Researcher: How does a nanobody grip a surface where greasy side chains sit among polar and charged ones? Covering the first sheds water, but burying the others without a partner has a cost. The target is a translation elongation factor-like protein from Anaerolineaceae.

Target sequence: MEGKKVGEVVHYYDRISVAVIDVRGALKIGDTVHFLGHGSDFQQSISSMQIENEPILQANLGDMIALKTIKPVKRGTTLYVITD

Starting nanobody: QVQLQESGGGLVQAGGSLRLSCAASGSIGRNNIMGWYRQAPGKEREFVAGILRNGKTLYADSVKGRFTISRDNAKNTVYLQMNSLKPEDTAVYYCAVHEIGFSPGPGGDYYEREYWGQGTQVTVSS

Backbone model:
Amino acid sequence: MEGKKVGEVVHYYDRISVAVIDVRGALKIGDTVHFLGHGSDFQQSISSMQIENEPILQANLGDMIALKTIKPVKRGTTLYVITD
Amino acid sequence: QVQLQESGGGLVQAGGSLRLSCAASGSIGRNNIMGWYRQAPGKEREFVAGILRNGKTLYADSVKGRFTISRDNAKNTVYLQMNSLKPEDTAVYYCAVHEIGFSPGPGGDYYEREYWGQGTQVTVSS
């Protein structure tokens, strides 16, 4: 399923399964995202996000967010929001 | 340790209303997202609505304008007012709390804790 690019992983905290993402398009709670590249190819729902220790409900171009992933991802992995 | 208890589900005719409540027991950090999710038979669980401690809200498109989420921070309770119910809203509704924390410092530590209720059935008859 091809989706709209919304960001790129710029760091990953392996012990706690958290990705830091440079956001390049709109992303919100409830979206399904596809992590693709650098050995990753999986989908997950977004149920929480934060900027600098503050929870957020949506993110836009230029935000640097953190969110938990269901599988490890590497720096450079691209995120896509999948539409129905 | 946080435990969530949903209430307010039931059977209602299409066009009707229900009000769900979810009380959180125990201590949760101030940086949290409270929300409601639902799962219909044979479907994956989907986001319905979320609310921050400061009152900001987000709704799934399918419920926007019909459902209203609110929270009482003093009681650690989240509510979902569901109006103009449709048979398509039939599902088990789950309360969720996502607690987020970050330890400052070089290579800082980040955590996220998920708490889920057991679910309450909402059935909308035509």
């Amino acid at each position: 399923m091809e989706g709209k690019k919304v960001g790129e992983v710029v760091h990953y905290y392996d012990r706690i399964s958290v990705a830091v993402i440079d956001v390049r398009g709109a992303l919100k709670i409830g979206d399904t995202v596809h992590f693709l590249g650098h050995g990753s190819d999986f989908q997950q729902s977004i149920s929480s996000m934060q900027i600098e220790n503050e929870p957020i409900l949506q993110a836009n171009l230029g935000d640097m967010i953190a969110l938990k992933t269901i599988k490890p991802v590497k720096r450079g992995t691209t995120l896509y929001v999948i539409t129905d | 340790q946080v435990q969530l208890q949903e209430s307010g589900g039931g059977l209602v005719q299409a066009g009707g209303s229900l009000r769900l409540s979810c009380a959180a027991s125990g201590s949760i950090g101030r940086n949290n997202i409270m929300g409601w999710y639902r799962q219909a038979p044979g479907k994956e669980r989907e986001f319905v609505a979320g609310i921050l401690r400061n009152g900001k809200t987000l709704y799934a498109d399918s419920v926007k304008g019909r459902f209203t989420i609110s929270r009482d921070n003093a009681k650690n309770t989240v509510y979902l007012q569901m109006n103009s119910l449709k048979p398509e809203d039939t599902a088990v509704y789950y309360c969720a709390v996502h607690e987020i924390g970050f330890s400052p410092g070089p290579g800082g530590d980040y955590y996220e804790r998920e708490y889920w209720g057991q679910g309450t059935q909402v059935t909308v008859s035509s």

Modeller: Every structure and binding outcome here is computed, with no measurement behind it. Numbering runs sequentially along each chain, without an antibody scheme. At the start, the binder's CDR1 lies against target Pro55, CDR2 covers Leu57 and its neighbours, and CDR3 reaches from Ser47 across to Arg15.

Researcher: Consider Asp109 to Lys with Arg113 to Tyr, both in the binder's CDR3. Worth it?

Modeller: Not for binding; little change is expected. Asp109 forms a salt bridge with target Arg15, whereas Lys finds no stable partner, and neither residue at 113 holds the target. The bridge seems dispensable, perhaps because water competes for the charges. The starting design remains the running best.

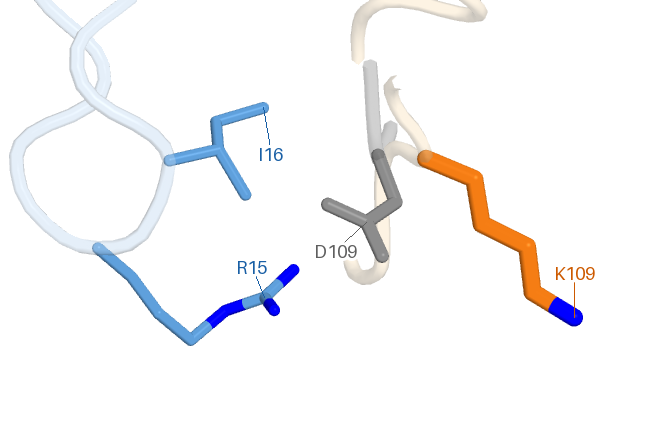
Asp109 to Lys near target Arg15 and Ile16, with the old side chain gray, the new one orange and target residues blue. In every panel, a dashed line is a polar contact in that particular model; the discussion ignores those that don't recur across predictions.

Researcher: Does binding rise after Leu52 to Phe in CDR2 and Phe102 to Gln in CDR3?

Modeller: No, it is predicted to fall sharply. Leu52 rests on target Pro55 and Leu57, while Phe102 touches target Asn53 and hydrogen-bonds to it through the backbone. The variant cannot be placed reliably, so there are no new contacts to say which swap is responsible.

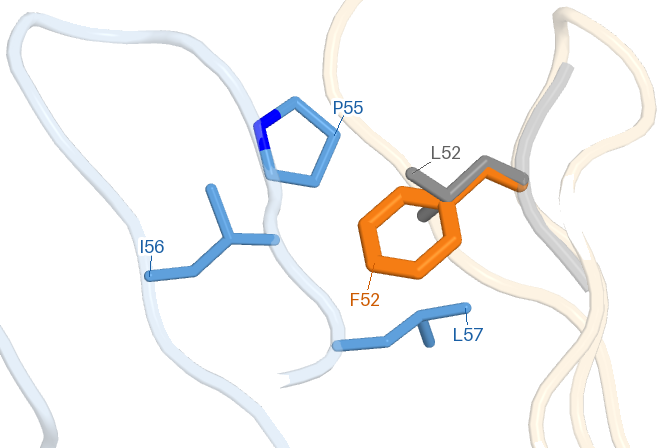
Leu52 to Phe, laid onto the earlier design's pose, beside target Pro55, Ile56 and Leu57.

Researcher: Glu112 to Phe, in CDR3, would impair recognition of the target. True?

Modeller: Not true; recognition is predicted to improve. Glu112 hydrogen-bonds to target Ser48. Phe gives that up and spreads across target Val18, Ser48, Gln50, Ala66, Leu67 and Lys68. Covering this partly nonpolar patch probably repays the lost bond. This becomes the running best.

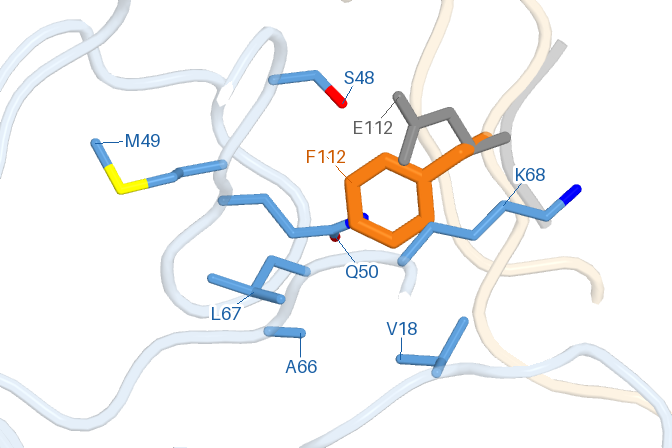
Glu112 to Phe among target Val18, Ser48, Gln50, Ala66 and Lys68.

Researcher: What's the verdict on Tyr110 to Val with Glu114 to Thr, both in CDR3?

Modeller: Unfavourable, with much weaker predicted binding. Tyr110 lies against target Tyr13, Val18, Gln50 and Ala66, while Glu114 only grazes target Ser47. No dependable arrangement emerges for the variant. Losing the large ring is the likelier cause, though the swaps aren't separated.

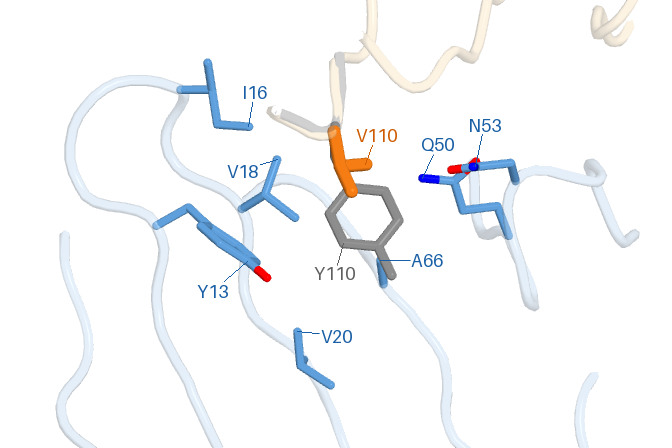
Tyr110 to Val near target Tyr13, Val18, Gln50 and Ala66.

Researcher: Is Phe112 to Asp with Arg113 to Tyr neutral as far as binding goes?

Modeller: Yes, about neutral in the prediction. Asp trades the ring's broad contact for a hydrogen bond to target Ser48 and a backbone bond to Lys68; position 113 stays uninvolved. Binder His98 and Tyr111 also gain hydrogen bonds, to target Ser48 and Gln50, so polar contacts may compensate. The running best keeps Phe112.

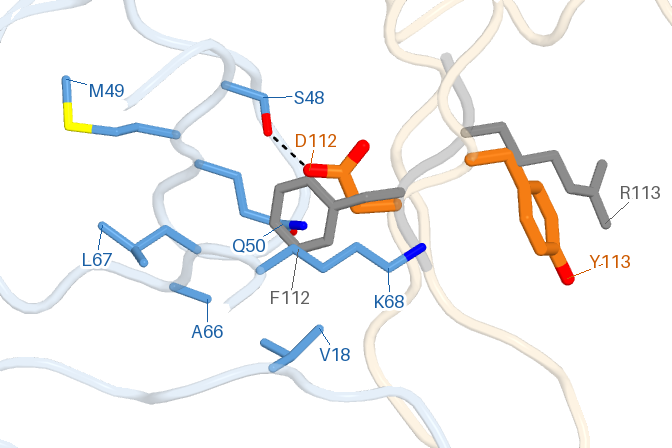
Phe112 to Asp and Arg113 to Tyr, with target Val18, Ser48, Gln50 and Lys68.

Researcher: Suppose Gly108 to Ser and Asp109 to Pro were present in CDR3. Would this be a poorer binder?

Modeller: No, a better one is predicted. Gly108 has no lasting contact, but Ser meets target Tyr13 and Ile16. Pro109 also leans on that tyrosine, giving up the salt bridge to target Arg15. Removing glycine and adding proline may both steady the loop. The pair joins the running best.

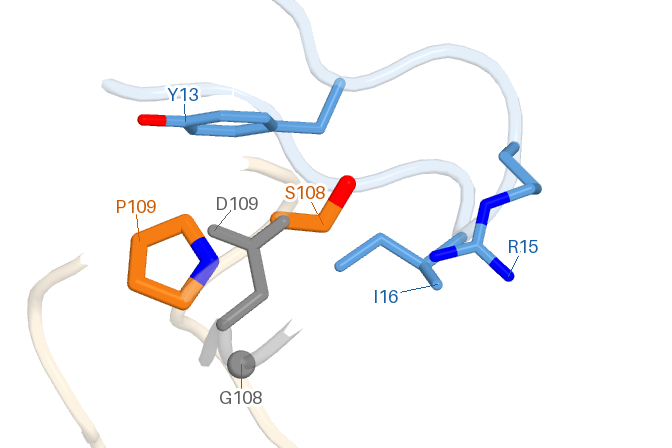
Gly108 to Ser and Asp109 to Pro by target Tyr13, Arg15 and Ile16, with the old binder laid onto the new pose.

Researcher: How about Leu52 to Phe with His98 to Thr in CDR3? Worth it?

Modeller: Probably not; binding is predicted to drop steeply. His98 hydrogen-bonds to target Ser47 and touches Ser48, which the shorter Thr might not reach. Phe may also crowd Leu52's place against target Pro55 and Leu57. Both ideas are inferences, since the variant's position on the target is uncertain.

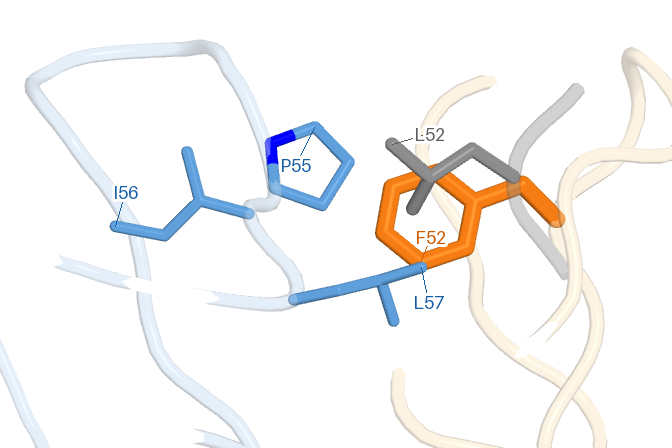
Leu52 to Phe near target Pro55, Ile56 and Leu57.

Researcher: Does binding rise after Tyr110 to Phe alone?

Modeller: No, the prediction has it falling. The ring still meets target Tyr13, Val18, Gln50 and Ala66, but loses Val20. Binder Gly101 loses its backbone bond to target Gln50, and binder Ile100 and Ser108 lose contacts too. Only a hydroxyl is removed, so it may help seat the loop, although it shows no hydrogen bond to the target. Tyr stays.

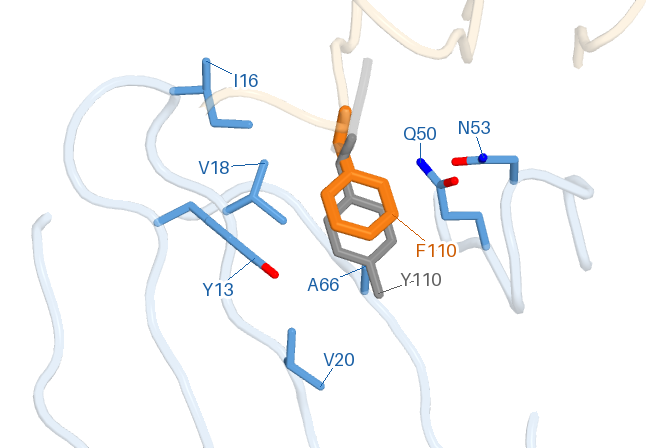
Tyr110 to Phe among target Tyr13, Val18, Val20, Gln50 and Ala66.

Researcher: Ile33 to Leu in CDR1, with Leu52 to Phe, would impair recognition. True?

Modeller: True, severely so in the prediction. Binder Ile33 touches target Ser48 and Pro55, and Leu52 covers Pro55 and Leu57. Again no trustworthy complex emerges. Phe52 is common to three such results, suggesting its ring fits poorly, but it never appears alone.

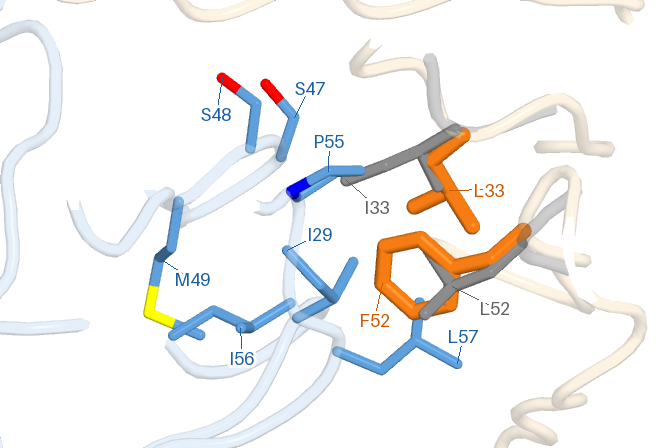
Ile33 to Leu and Leu52 to Phe, laid onto the earlier design's pose, near target Ser48, Pro55 and Leu57.

Researcher: What's the verdict on Asn31 to Arg in CDR1, with Gly101 to His and Phe102 to Gln in CDR3?

Modeller: Favourable: predicted binding improves. Arg31 retains Asn's contact with target Pro55 and its bond to the Asn53 backbone, and reaches target Glu54 to form a salt bridge. His101 and Gln102 disengage, losing backbone bonds to target Gln50 and Asn53. The new charge pair is a plausible but unisolated cause. All three enter the running best, and the tolerance of Gln102 adds to the suspicion of Phe52.

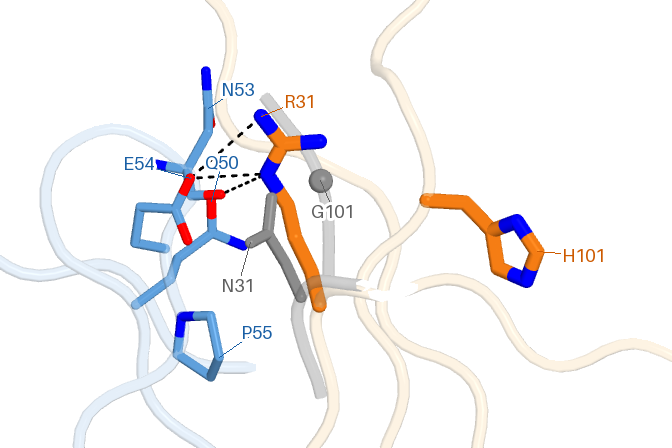
Asn31 to Arg and Gly101 to His, with target Gln50, Asn53, Glu54 and Pro55.

Researcher: Are Gly50 to Ser and Leu52 to Ile in CDR2, together with Phe112 to Ile, neutral for binding?

Modeller: No, they are predicted to be very detrimental. Binder Ser50, like Gly, only brushes the target, and Ile52 keeps target Pro55 and Leu57. Ile112, however, holds just target Lys68, abandoning the patch from Val18 to Gln50 and Ala66. That is the clearest loss, though the CDR2 swaps could contribute.

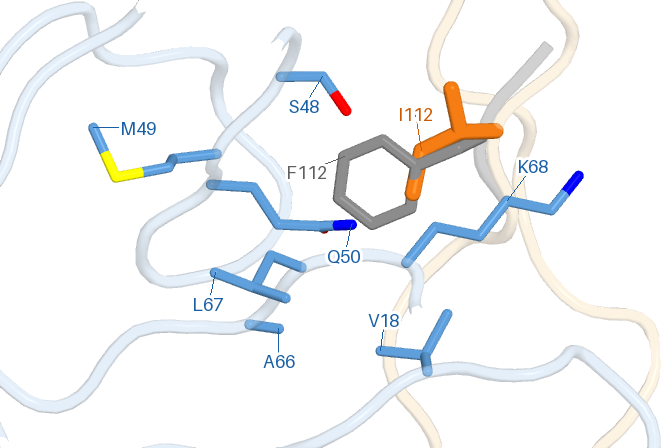
Phe112 to Ile near target Val18, Ser48, Gln50, Ala66 and Lys68.

Researcher: Suppose we had Leu58 to Tyr in CDR2 and Tyr110 to Asp. Would it bind more poorly?

Modeller: Yes, far more poorly, by the prediction. Binder Leu58 sits against target Lys28, Ile29 and Leu57, and Tyr loses Ile29. In the running best, Tyr110 now touches target Asn53 and makes backbone bonds to Gln50 and Asn53, all of which Asp keeps. Binder Arg31 loses its salt bridge, though. These changes may matter, but they don't apportion so large a drop.

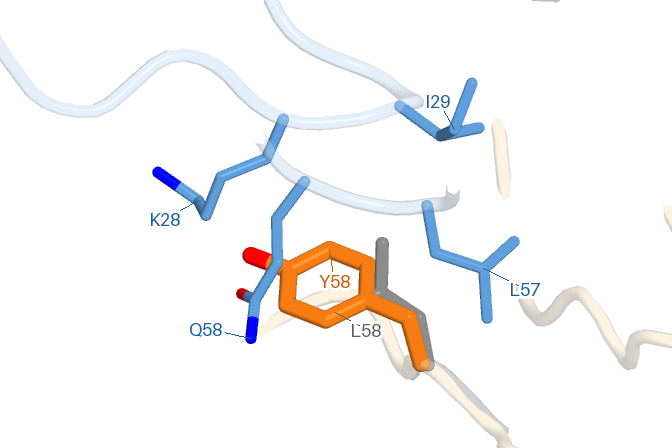
Leu58 to Tyr beside target Lys28, Ile29 and Leu57.

Researcher: And Leu58 to Asn with Pro104 to Thr in CDR3? Worth it?

Modeller: Probably not; a large loss of binding is predicted. Asn keeps target Leu57 and hydrogen-bonds to the Ile29 backbone, but loses Leu's snug contact with Lys28 and Ile29. An amide is probably poor cover for this greasy spot. Thr104 loses Pro's faint touch on target Arg15, and CDR3 contacts rearrange, so either swap could matter.

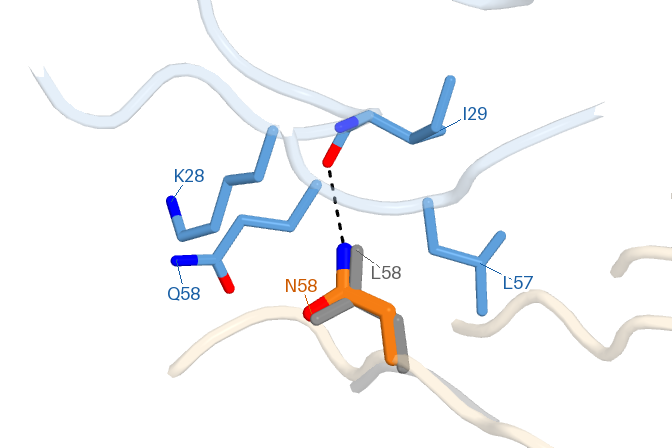
Leu58 to Asn beside target Lys28, Ile29 and Leu57.

Researcher: Does binding rise after Leu58 to Gly and Phe112 to Ile?

Modeller: No, predicted binding falls a long way. With no side chain, Gly58 scarcely reaches target Leu57 and leaves Lys28 and Ile29. Ile112 touches only target Ser48 and Lys68. Two separate patches lose cover together, which probably explains the size of the drop.

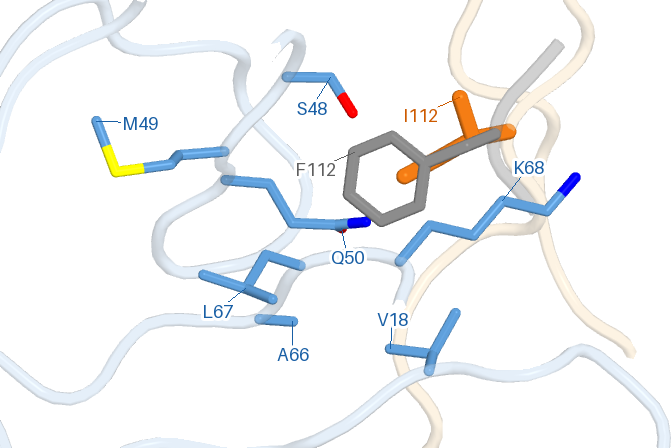
Phe112 to Ile with target Val18, Ser48, Gln50 and Lys68.

Researcher: Ser108 to Thr would impair recognition. True?

Modeller: Not true; predicted recognition stays about steady. Ser108 touches target Tyr13, while Thr makes no persistent contact, so that small touch seems to be worth little. The running best keeps Ser.

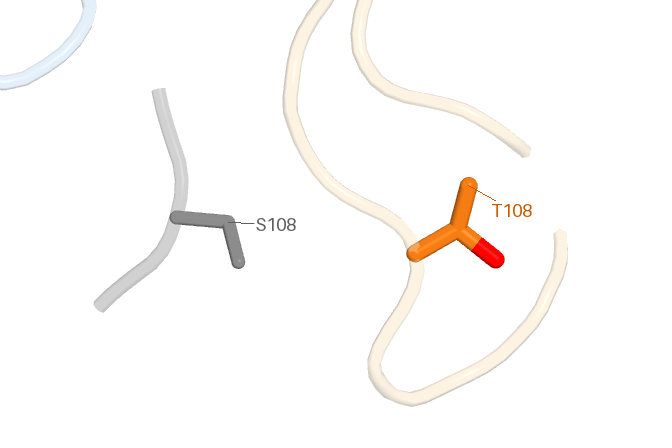
Ser108 to Thr, with the old binder laid onto the new pose and no target residue close enough to draw.

Researcher: What's the verdict on Gly50 to Pro, Ser108 to Lys and Phe112 to Lys?

Modeller: Unfavourable, with far weaker binding expected. Binder Pro50 gains contact with target Ile29 and Leu57, but binder Leu58 loses Lys28 and Ile29, as though displaced. Lys108 leaves target Tyr13. Lys112 hydrogen-bonds to target Ser48 but otherwise touches only Lys68, a like charge. Any of these could hurt.

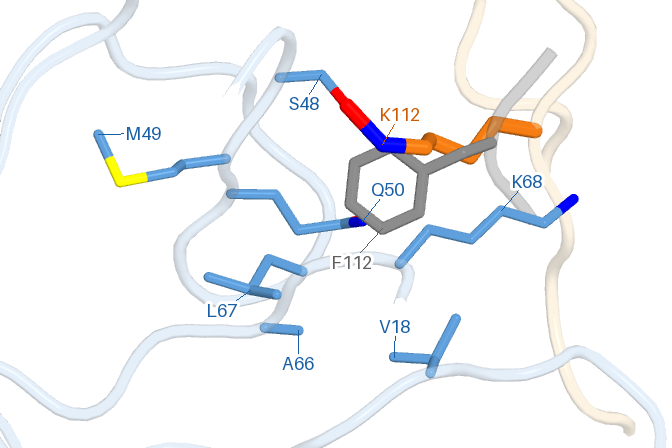
Phe112 to Lys near target Val18, Ser48, Gln50 and Lys68.

Researcher: Is Ile100 to Leu with Ser108 to Met, both in CDR3, a neutral change?

Modeller: No, it is predicted to be beneficial. Leu100 keeps target Gln50 and Pro55 and adds Asn53 and Glu54. Met108 extends beyond target Tyr13 to Arg15 and Ile16, where binder Pro104 now settles too. Binder Pro109 leaves target Val18 and Ala66, but the added nonpolar reach seems to outweigh that. The pair shares the credit and joins the running best.

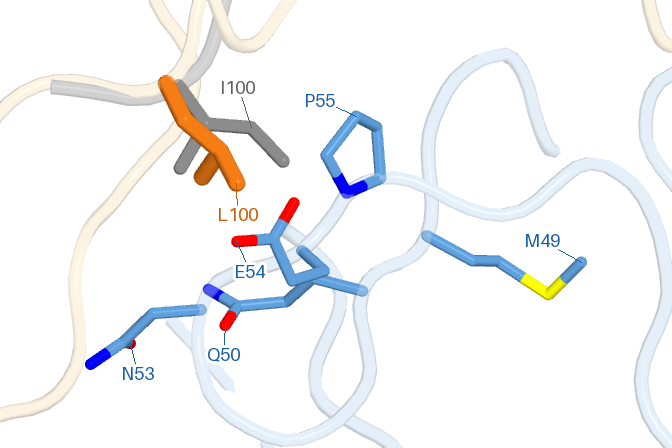
Ile100 to Leu beside target Gln50, Asn53, Glu54 and Pro55.

Researcher: Suppose Tyr110 to Trp and Phe112 to Asp were present. Would it be a poorer binder?

Modeller: Yes, a poorer one is predicted. Trp110 preserves Tyr's contacts with target Gln50 and Asn53. Phe112, now against target Ser48, Met49, Gln50 and Pro55, gives way to Asp's bonds with Ser48 and Lys68. Binder Leu100, Pro104 and Met108 each lose some contact. Since Asp112 is tolerated in an earlier variant, Trp or the changed loop may be responsible.

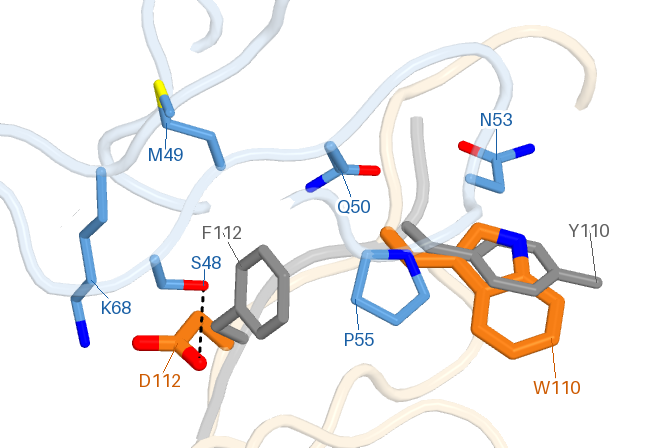
Phe112 to Asp and Tyr110 to Trp, with target Ser48, Gln50, Asn53 and Lys68.

Researcher: Which design is best overall?

Modeller: The one carrying Arg31, Leu100, His101, Gln102, Met108, Pro109 and Phe112. Its interface is modelled with confidence, and its predicted binding is far better than the starting design's.

Final sequence: QVQLQESGGGLVQAGGSLRLSCAASGSIGRRNIMGWYRQAPGKEREFVAGILRNGKTLYADSVKGRFTISRDNAKNTVYLQMNSLKPEDTAVYYCAVHELHQSPGPGMPYYFREYWGQGTQVTVSS

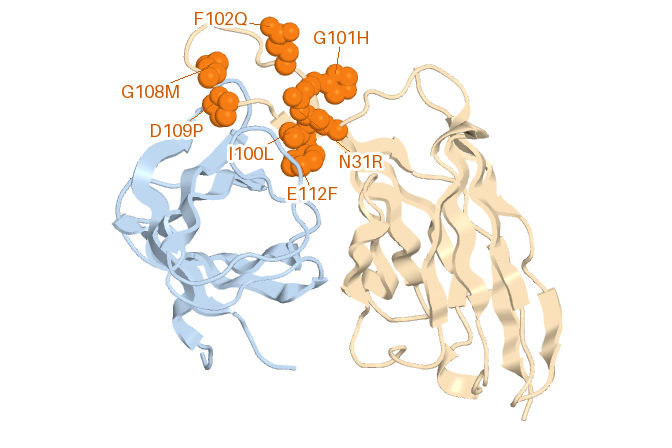
The whole final complex, with the target pale blue, the binder pale orange and side chains that differ from the start as orange spheres.

Researcher: So what does this target want from a binder?

Modeller: The predictions favour broad nonpolar cover with a few well-placed polar partners. Binder Leu52, Leu58 and framework Phe47 cover the patch around target Ile29, Pro55 and Leu57, with Ile33 and Leu100 also meeting Pro55. Met108, Pro109 and Pro104 suit the region of target Tyr13, Arg15 and Ile16, where a salt bridge appears unnecessary. For polar partners, the favoured design has Arg31 at target Glu54, His98 at Ser47, and Tyr110's backbone at Gln50 and Asn53.

On the binder, single swaps support Phe over Glu at 112 and Tyr over Phe at 110. Other cautions rest on combined swaps: the predictions disfavour variants with Phe at 52, Tyr, Asn or Gly at 58, Ser or Pro at 50, Val, Asp or Trp at 110, and Ile or Lys at 112.